Designing a minibinder against a Nitrospinota glycosyl transferase family 28 protein

The target is a glycosyl transferase family 28 C-terminal domain-containing protein from a Nitrospinota bacterium.

Target sequence: MIYVTVGNHDKPFDRLIAAMDRAAAELGEDVVMQTGVSQSRLRHAKGEPFFTYDKAEELIKSASAVVAHAGIGTIIACRTHGTPLVICPRRAAQGEHLNDHQREIADELSKNPRPGVAVALEESDIVKTLAALRRAGRPAPGNSDTTRGLTDFLRDYINAI

Starting binder sequence: MSEKERKEQEKKYKKIMEERGLTELLEKVVKIEDKDALKKILDAIKAKFIQIIDNVPLDKIEAEFYFEIYEKAKKKYEELKKQ

Modelled complex:
Amino acid sequence: MIYVTVGNHDKPFDRLIAAMDRAAAELGEDVVMQTGVSQSRLRHAKGEPFFTYDKAEELIKSASAVVAHAGIGTIIACRTHGTPLVICPRRAAQGEHLNDHQREIADELSKNPRPGVAVALEESDIVKTLAALRRAGRPAPGNSDTTRGLTDFLRDYINAI
Amino acid sequence: MSEKERKEQEKKYKKIMEERGLTELLEKVVKIEDKDALKKILDAIKAKFIQIIDNVPLDKIEAEFYFEIYEKAKKKYEELKKQ
């Protein structure tokens, strides 16, 4: 099963949803989508607007691959479970996000490649990117926890200003 | 998941952020009037991005905080840059 998620944004990401629904006709594998506020009618995939965090994590853990917006929570969950991930960033110019922060995340991932994570800047590139990623095999799960240090780092940095 | 359930989940995460003092940090960032200080904050968050992705399991509240503080700092920086 391929899991598709657009996150909990208040803006639609119909470009990704529609592309993946079309791809579901050809993939020969079930596609399950978390669609958020997107309005696309699904013809081939199954979708829900939202899942609980526990259910979303179960879907990510069991998926053969994930296709997603460039949301930090989704990236972390895929790394935790060793689930192959294709990122398609939301665009401000198309009303998908307030700014282009997700493109900056995608650019950092492109500069610093990781096993099991690939970037498709265009929705037309997702299927070939997914095929290449899956040929590389399932990645090892991620390592030790250091995000606790980020909050303390930012607290100290901000307080020193 | 219903709209009501989604809002309850958001309220839960916001309460935990307040209890951890993370909301106070967000409030400090939006009050920064120094464009160069905001740029330094943005650059520091980018430098940590790879550490966040590579280092699992993660506290999901702190990961969501990373996203939110970056978005607010970016917004404030762009506002000041226009002046």

Every structure and outcome here is a computer prediction, and none has been checked by experiment.

Our first candidate swaps the binder's alanine 44 to leucine, lysine 46 to phenylalanine, leucine 58 to alanine and lysine 74 to leucine. The predicted effect is positive. Leu44 keeps alanine's contact with target Phe153, while Phe46 lies against target Glu104 and Glu108, which lysine hardly reached. Ala58 trades side-chain packing for a backbone hydrogen bond to target Asp145. Added nonpolar surface may outweigh the salt bridge lost at position 74. This becomes the parent, the design we build on.

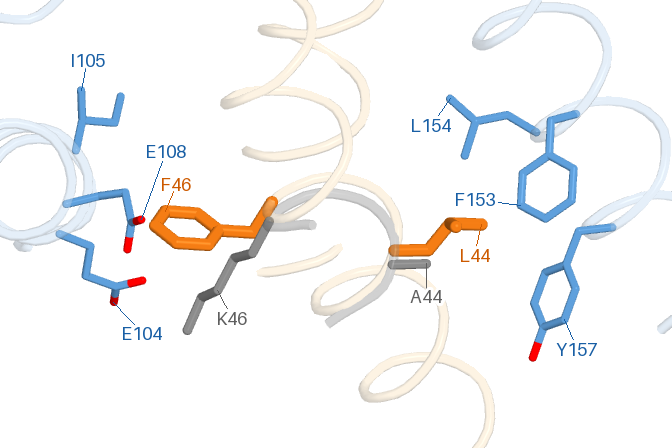
Lysine 46 to phenylalanine and alanine 44 to leucine near target Glu104, Glu108 and Phe153, with old side chains gray, new ones orange and target residues blue. Here and below, any dashes link polar atoms that lie close in one sampled model; only those that persist from model to model count as bonds in the text.

Next come glutamine 9 to glutamate, isoleucine 52 to methionine and tyrosine 66 to valine, together predicted to be neutral. Glu9 adds a backbone hydrogen bond with target Asp54 but brings like charges together. Met52 loses target Leu150, and Val66 cannot hydrogen-bond to target Thr151. We keep the parent.

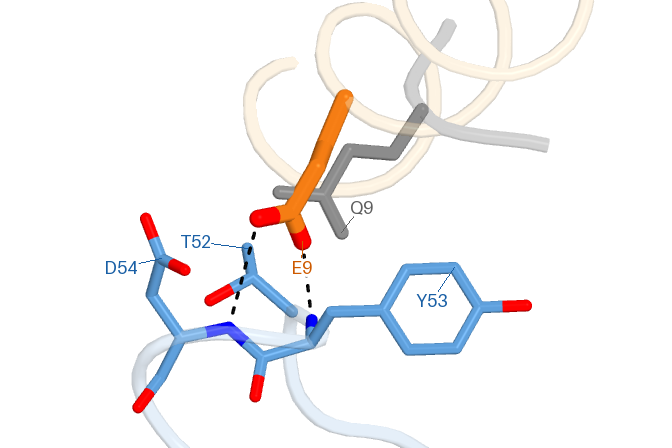
Glutamine 9 to glutamate beside target Thr52, Tyr53 and Asp54.

With leucine 25 to isoleucine, leucine 44 to phenylalanine, phenylalanine 49 to methionine and lysine 60 to leucine, predicted binding is weaker. Phe44 gains target Leu150, but Met49 lets go of target Ile105, and Leu60 exchanges a salt bridge with target Glu57 for contact with target Ala77. The cause is unclear, and the parent stays.

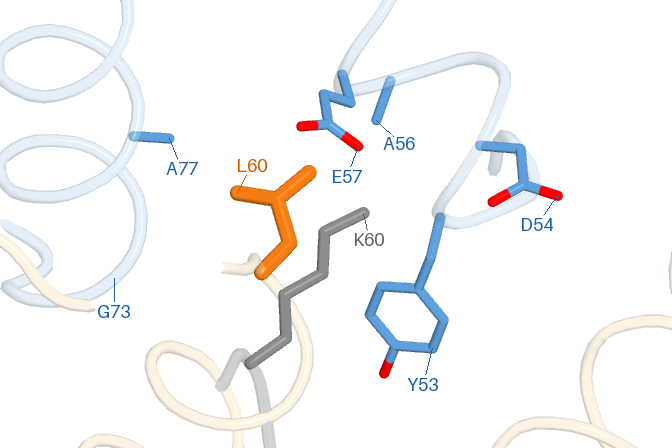
Lysine 60 to leucine near target Glu57 and Ala77.

Swapping glutamate 10 to serine, alanine 58 to leucine and lysine 60 to serine is predicted to be strongly deleterious. No reliable complex emerges, so we have no new contacts to read. Glu10 had no steady partner and Leu58 restores the starting residue, which casts suspicion on serine, probably too short to replace lysine against target Glu57.

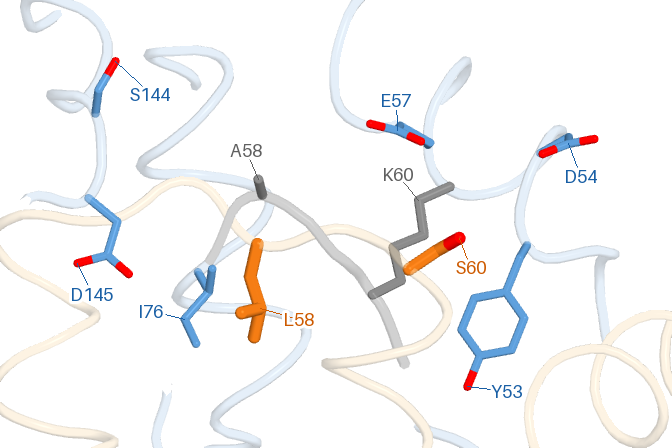
Lysine 60 to serine and alanine 58 to leucine near target Glu57 and Asp145.

Now take leucine 25 to tyrosine, isoleucine 41 to leucine, lysine 60 to arginine and tyrosine 66 to valine. Predicted binding is essentially unchanged. Tyr25 reaches beyond target Arg155 to Ile158 and hydrogen-bonds to Asn159, while Arg60 preserves the salt bridge. Val66 again gives up the bond to target Thr151, perhaps offsetting the gains. The parent stands.

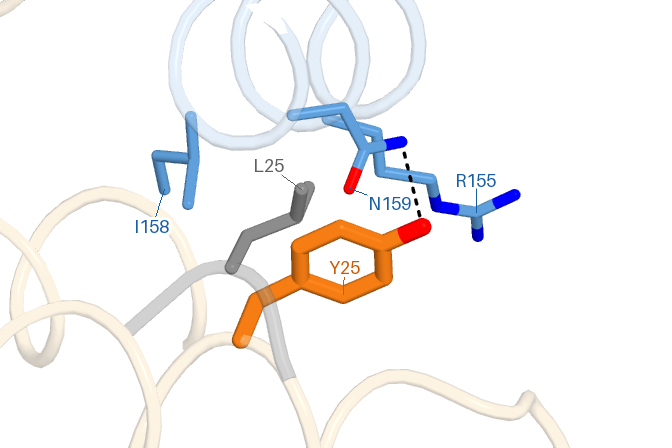
Leucine 25 to tyrosine beside target Arg155, Ile158 and Asn159.

Isoleucine 50 to leucine, proline 57 to valine and alanine 63 to phenylalanine are predicted to diminish binding sharply, leaving no trustworthy pose. In the parent, Ile50 rests on target Glu108, while Pro57 touches target Ile76 and Ala63 grazes it. A ring at 63 may not fit, and losing proline may loosen the binder's loop.

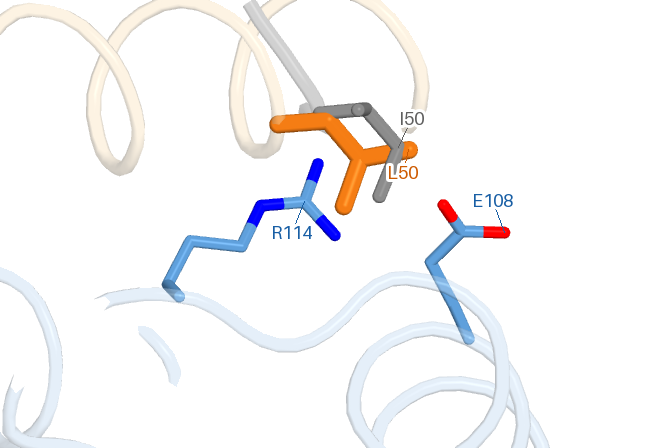
Isoleucine 50 to leucine near target Glu108 and Arg114.

For lysine 28 to arginine, isoleucine 50 to threonine and glutamate 71 to valine, the predicted effect is negative. Arg28 adds a hydrogen bond to the backbone of target Ile158, yet that is not enough. Thr50 still meets target Glu108, though with less nonpolar surface, and Val71 loses a faint contact with target His101. We discard this candidate.

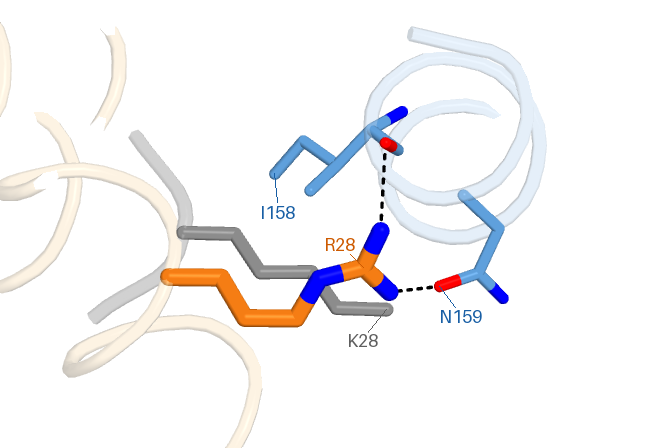
Lysine 28 to arginine beside target Ile158 and Asn159.

The next candidate swaps glutamine 9 to asparagine, arginine 20 to alanine, phenylalanine 49 to histidine and isoleucine 69 to glutamate. Predicted binding is far weaker, with no dependable placement of the binder. Shorter Asn9 may miss the backbone of target Tyr53, and Glu69 would put a charge near the target's nonpolar Leu154 and Ile158, but these are guesses.

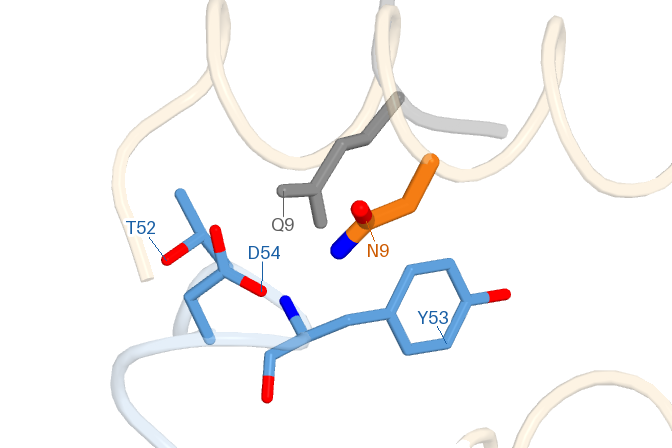
Glutamine 9 to asparagine near target Thr52, Tyr53 and Asp54, with the variant laid onto the parent's pose.

Glutamine 9 to phenylalanine, valine 29 to isoleucine, alanine 37 to isoleucine and lysine 60 to tyrosine make a set predicted to be deleterious. Phe9 lies against target Tyr53 but cannot hydrogen-bond to its backbone, and Tyr60 abandons target Glu57 without finding another partner. Those losses may outweigh Ile37's firmer contact with target Ile161. The parent remains.

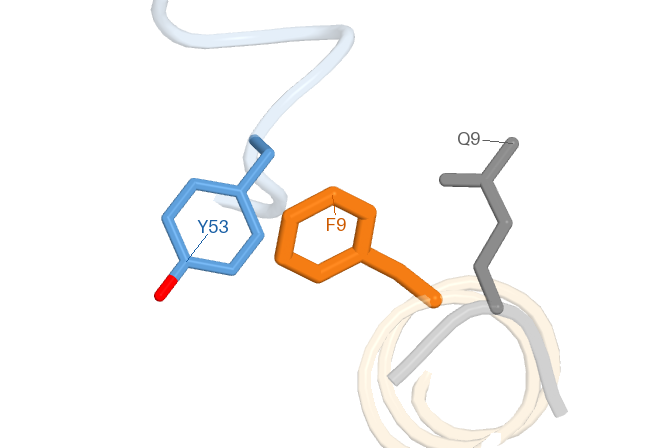
Glutamine 9 to phenylalanine beside target Tyr53, with the old binder laid onto the new pose.

Lysine 48 to histidine, phenylalanine 49 to glutamate and lysine 60 to methionine are predicted to boost binding. His48 keeps target Leu150 and adds Phe153. Glu49 still touches target Ile72 and now hydrogen-bonds to His101. Met60 gives up the salt bridge and settles on target Ala77, so that charge pair seems dispensable. All three swaps enter the new parent.

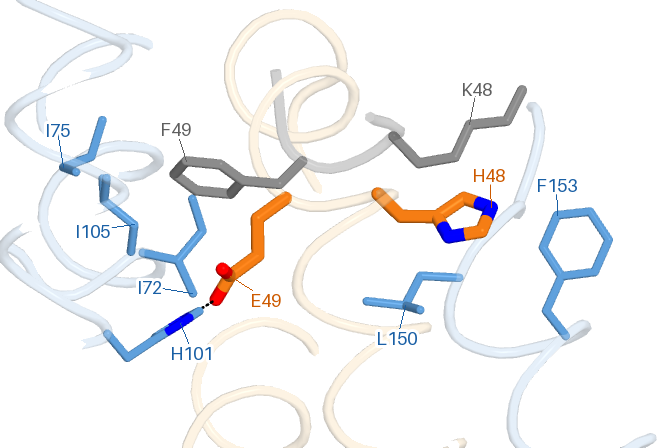
Phenylalanine 49 to glutamate and lysine 48 to histidine near target Ile72, His101, Leu150 and Phe153.

We then swap isoleucine 41 to valine, isoleucine 61 to methionine and glutamate 64 to aspartate, and predicted binding is stronger. Val41 holds the same target residues as before, Tyr157 and Ile158. Met61 reaches target Tyr53, where isoleucine had no steady contact, and Asp64 adds a hydrogen bond to that tyrosine. A better grip on this ring plausibly explains the gain, and we carry the set forward.

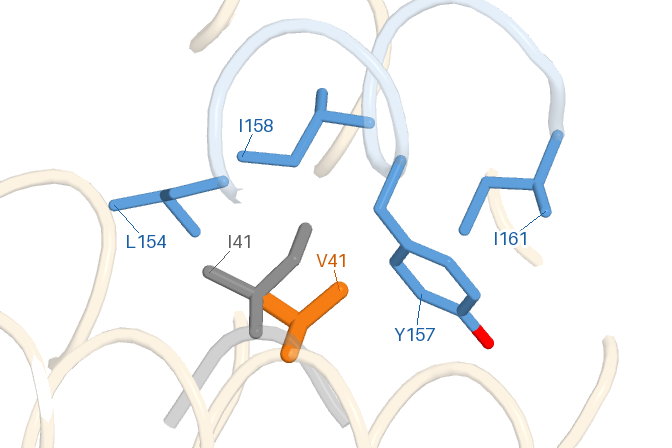
Isoleucine 41 to valine near target Tyr157 and Ile158.

With glycine 21 to serine, methionine 60 to serine and aspartate 64 to glutamine, the predicted effect is strongly negative. Ser21 and Gln64 keep their predecessors' contacts. But Met60 lay among target Tyr53, Gly73 and Ala77, whereas Ser60 only brushes Tyr53 and Glu57. Emptying that hollow is the likeliest cost, so we keep the parent.

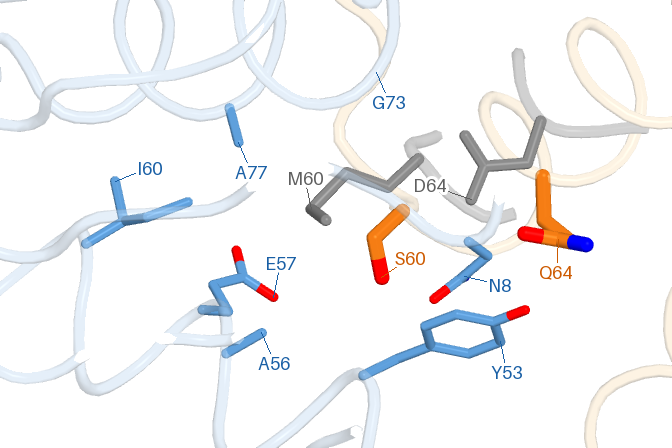
Methionine 60 to serine and aspartate 64 to glutamine near target Tyr53, Gly73 and Ala77.

Swapping glutamate 49 to isoleucine, glutamate 71 to leucine and leucine 74 to serine is predicted to be beneficial. Ile49 retains target Ile72 but drops the hydrogen bond to His101. Ser74 now supplies one, leaving target Leu98 and Asn99, while Leu71 trades a bond with target His9 for packing against His97 and His101. The target's His101 thus has both a polar partner and nonpolar cover, which may suit it. This is our new parent.

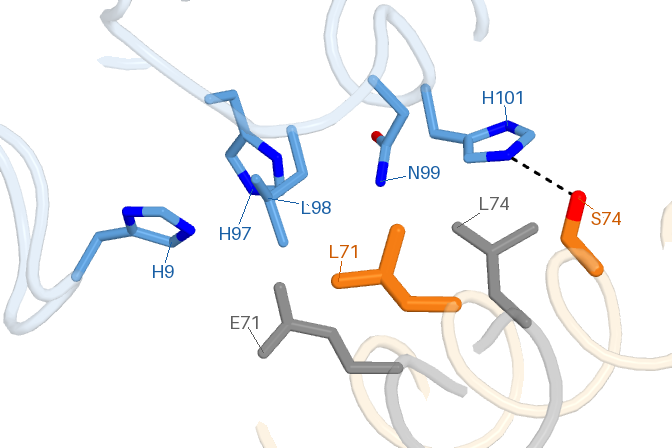
Glutamate 71 to leucine and leucine 74 to serine near target His9, His97 and His101.

Isoleucine 32 to valine, leucine 44 to valine and aspartate 54 to glutamate come next. Predicted binding is much weaker, and no credible pose forms. The valines may fall short of target Ile161, Phe153 and Tyr157, while the longer glutamate may upset Asp54's salt bridges with target Arg79 and Arg114. We cannot separate these possibilities.

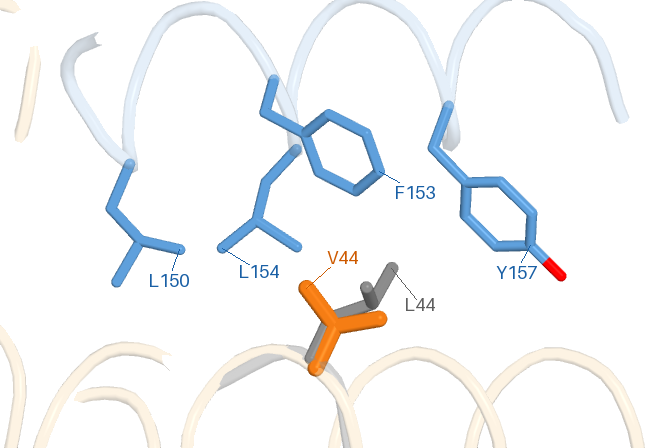
Leucine 44 to valine near target Phe153 and Tyr157.

Another candidate swaps glutamine 51 to glutamate, aspartate 54 to arginine, asparagine 55 to arginine and methionine 61 to asparagine. It is predicted to be severely deleterious, again without a reliable complex. Arg54 would face the target's Arg79 and Arg114, plausibly turning attraction into repulsion, and Asn61 would offer less cover to target Tyr53. The parent is retained.

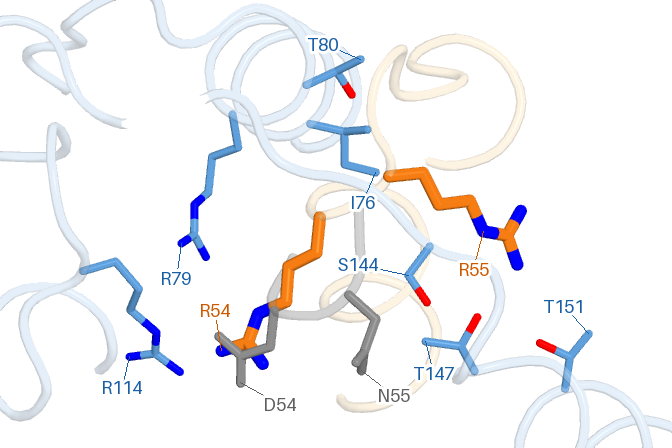
Aspartate 54 to arginine and asparagine 55 to arginine near target Arg79, Arg114 and Thr147, with the variant laid onto the parent's pose.

A single swap, alanine 63 to glycine, is predicted to boost binding. Alanine pressed against target Ile72 and Ile76, while glycine only skims them and Gly73. Contact is lighter, so perhaps removing the methyl group relieves crowding, which would also fit the earlier result with phenylalanine here. Gly63 joins the parent.

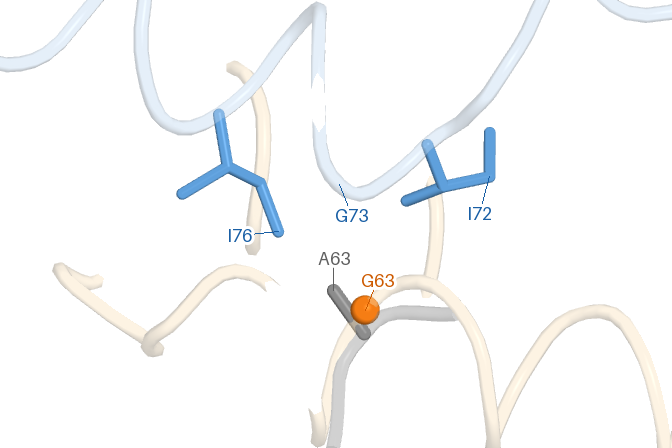
Alanine 63 to glycine beside target Ile72, Gly73 and Ile76.

For arginine 20 to lysine, isoleucine 50 to phenylalanine and serine 74 to leucine, predicted binding is far weaker. Phe50 adds target Ile105 to its contact with Glu108, but Leu74 cannot hydrogen-bond to target His101, and the binder's Phe67 slips off target His101 and Gln102. That patch appears disturbed, so we set the candidate aside.

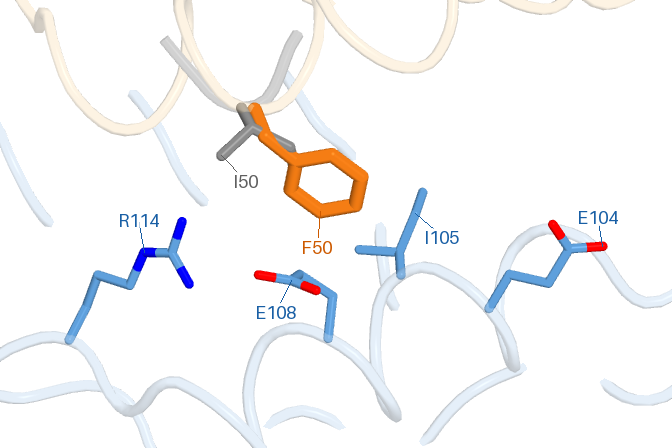
Isoleucine 50 to phenylalanine near target Ile105 and Glu108.

Isoleucine 50 to tyrosine, on its own, has a strongly negative predicted effect. Tyrosine still rests on target Glu108, and the binder's Phe67 loses target Gln102, but the contacts hardly explain so large a drop. Since candidates with leucine, threonine and phenylalanine here also fared worse, isoleucine's particular shape may matter.

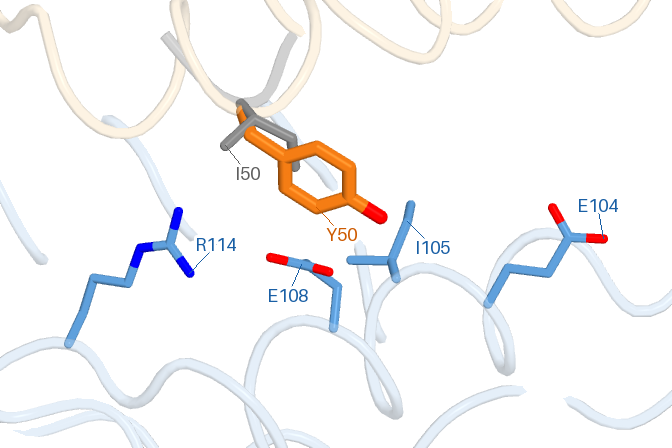
Isoleucine 50 to tyrosine near target Glu104, Ile105, Glu108 and Arg114.

The best design overall is therefore the parent that gained Gly63, with predicted binding far stronger than at the start.

Final binder sequence: MSEKERKEQEKKYKKIMEERGLTELLEKVVKIEDKDALKKVLDLIFAHIIQIIDNVPADMMEGDFYFEIYLKASKKYEELKKQ

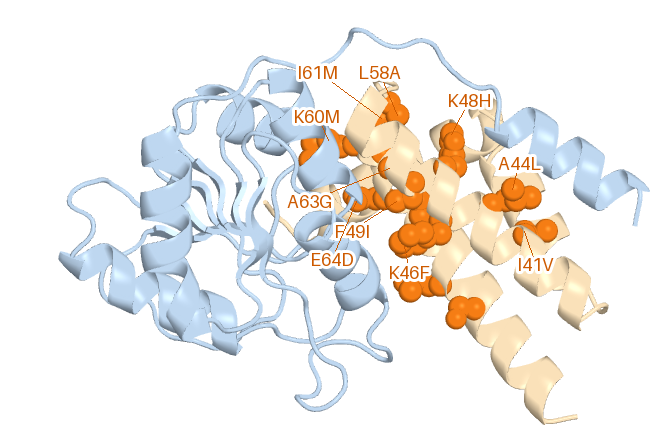
The final complex, with the target pale blue, the binder pale orange and side chains that differ from the start as orange spheres.

So what does this target want? The predictions favor nonpolar side chains on the binder's third helix: Val41, Leu44 and Ile45 against target Phe153, Leu154 and Tyr157, and isoleucines at 49, 52 and 53 against target Ile72, Ile75 and Ile76. Beside these, they favor Phe46 over target Glu104, Ile50 on target Glu108 and an acidic Asp54 facing target Arg114.

On the fourth helix, they favor flexible methionines at 60 and 61 around target Tyr53, with Asp64 hydrogen-bonding to it, and tiny glycine at 63. Target His101 is best served by packing from Phe67, Tyr70 and Leu71, plus a hydrogen bond from Ser74.

The predictions argue against serine at 60, bulk at 63, positive charge at 54 and replacing Ile50. Only the gain from Gly63 and the loss from Tyr50 come from lone swaps, so the other preferences remain inferences.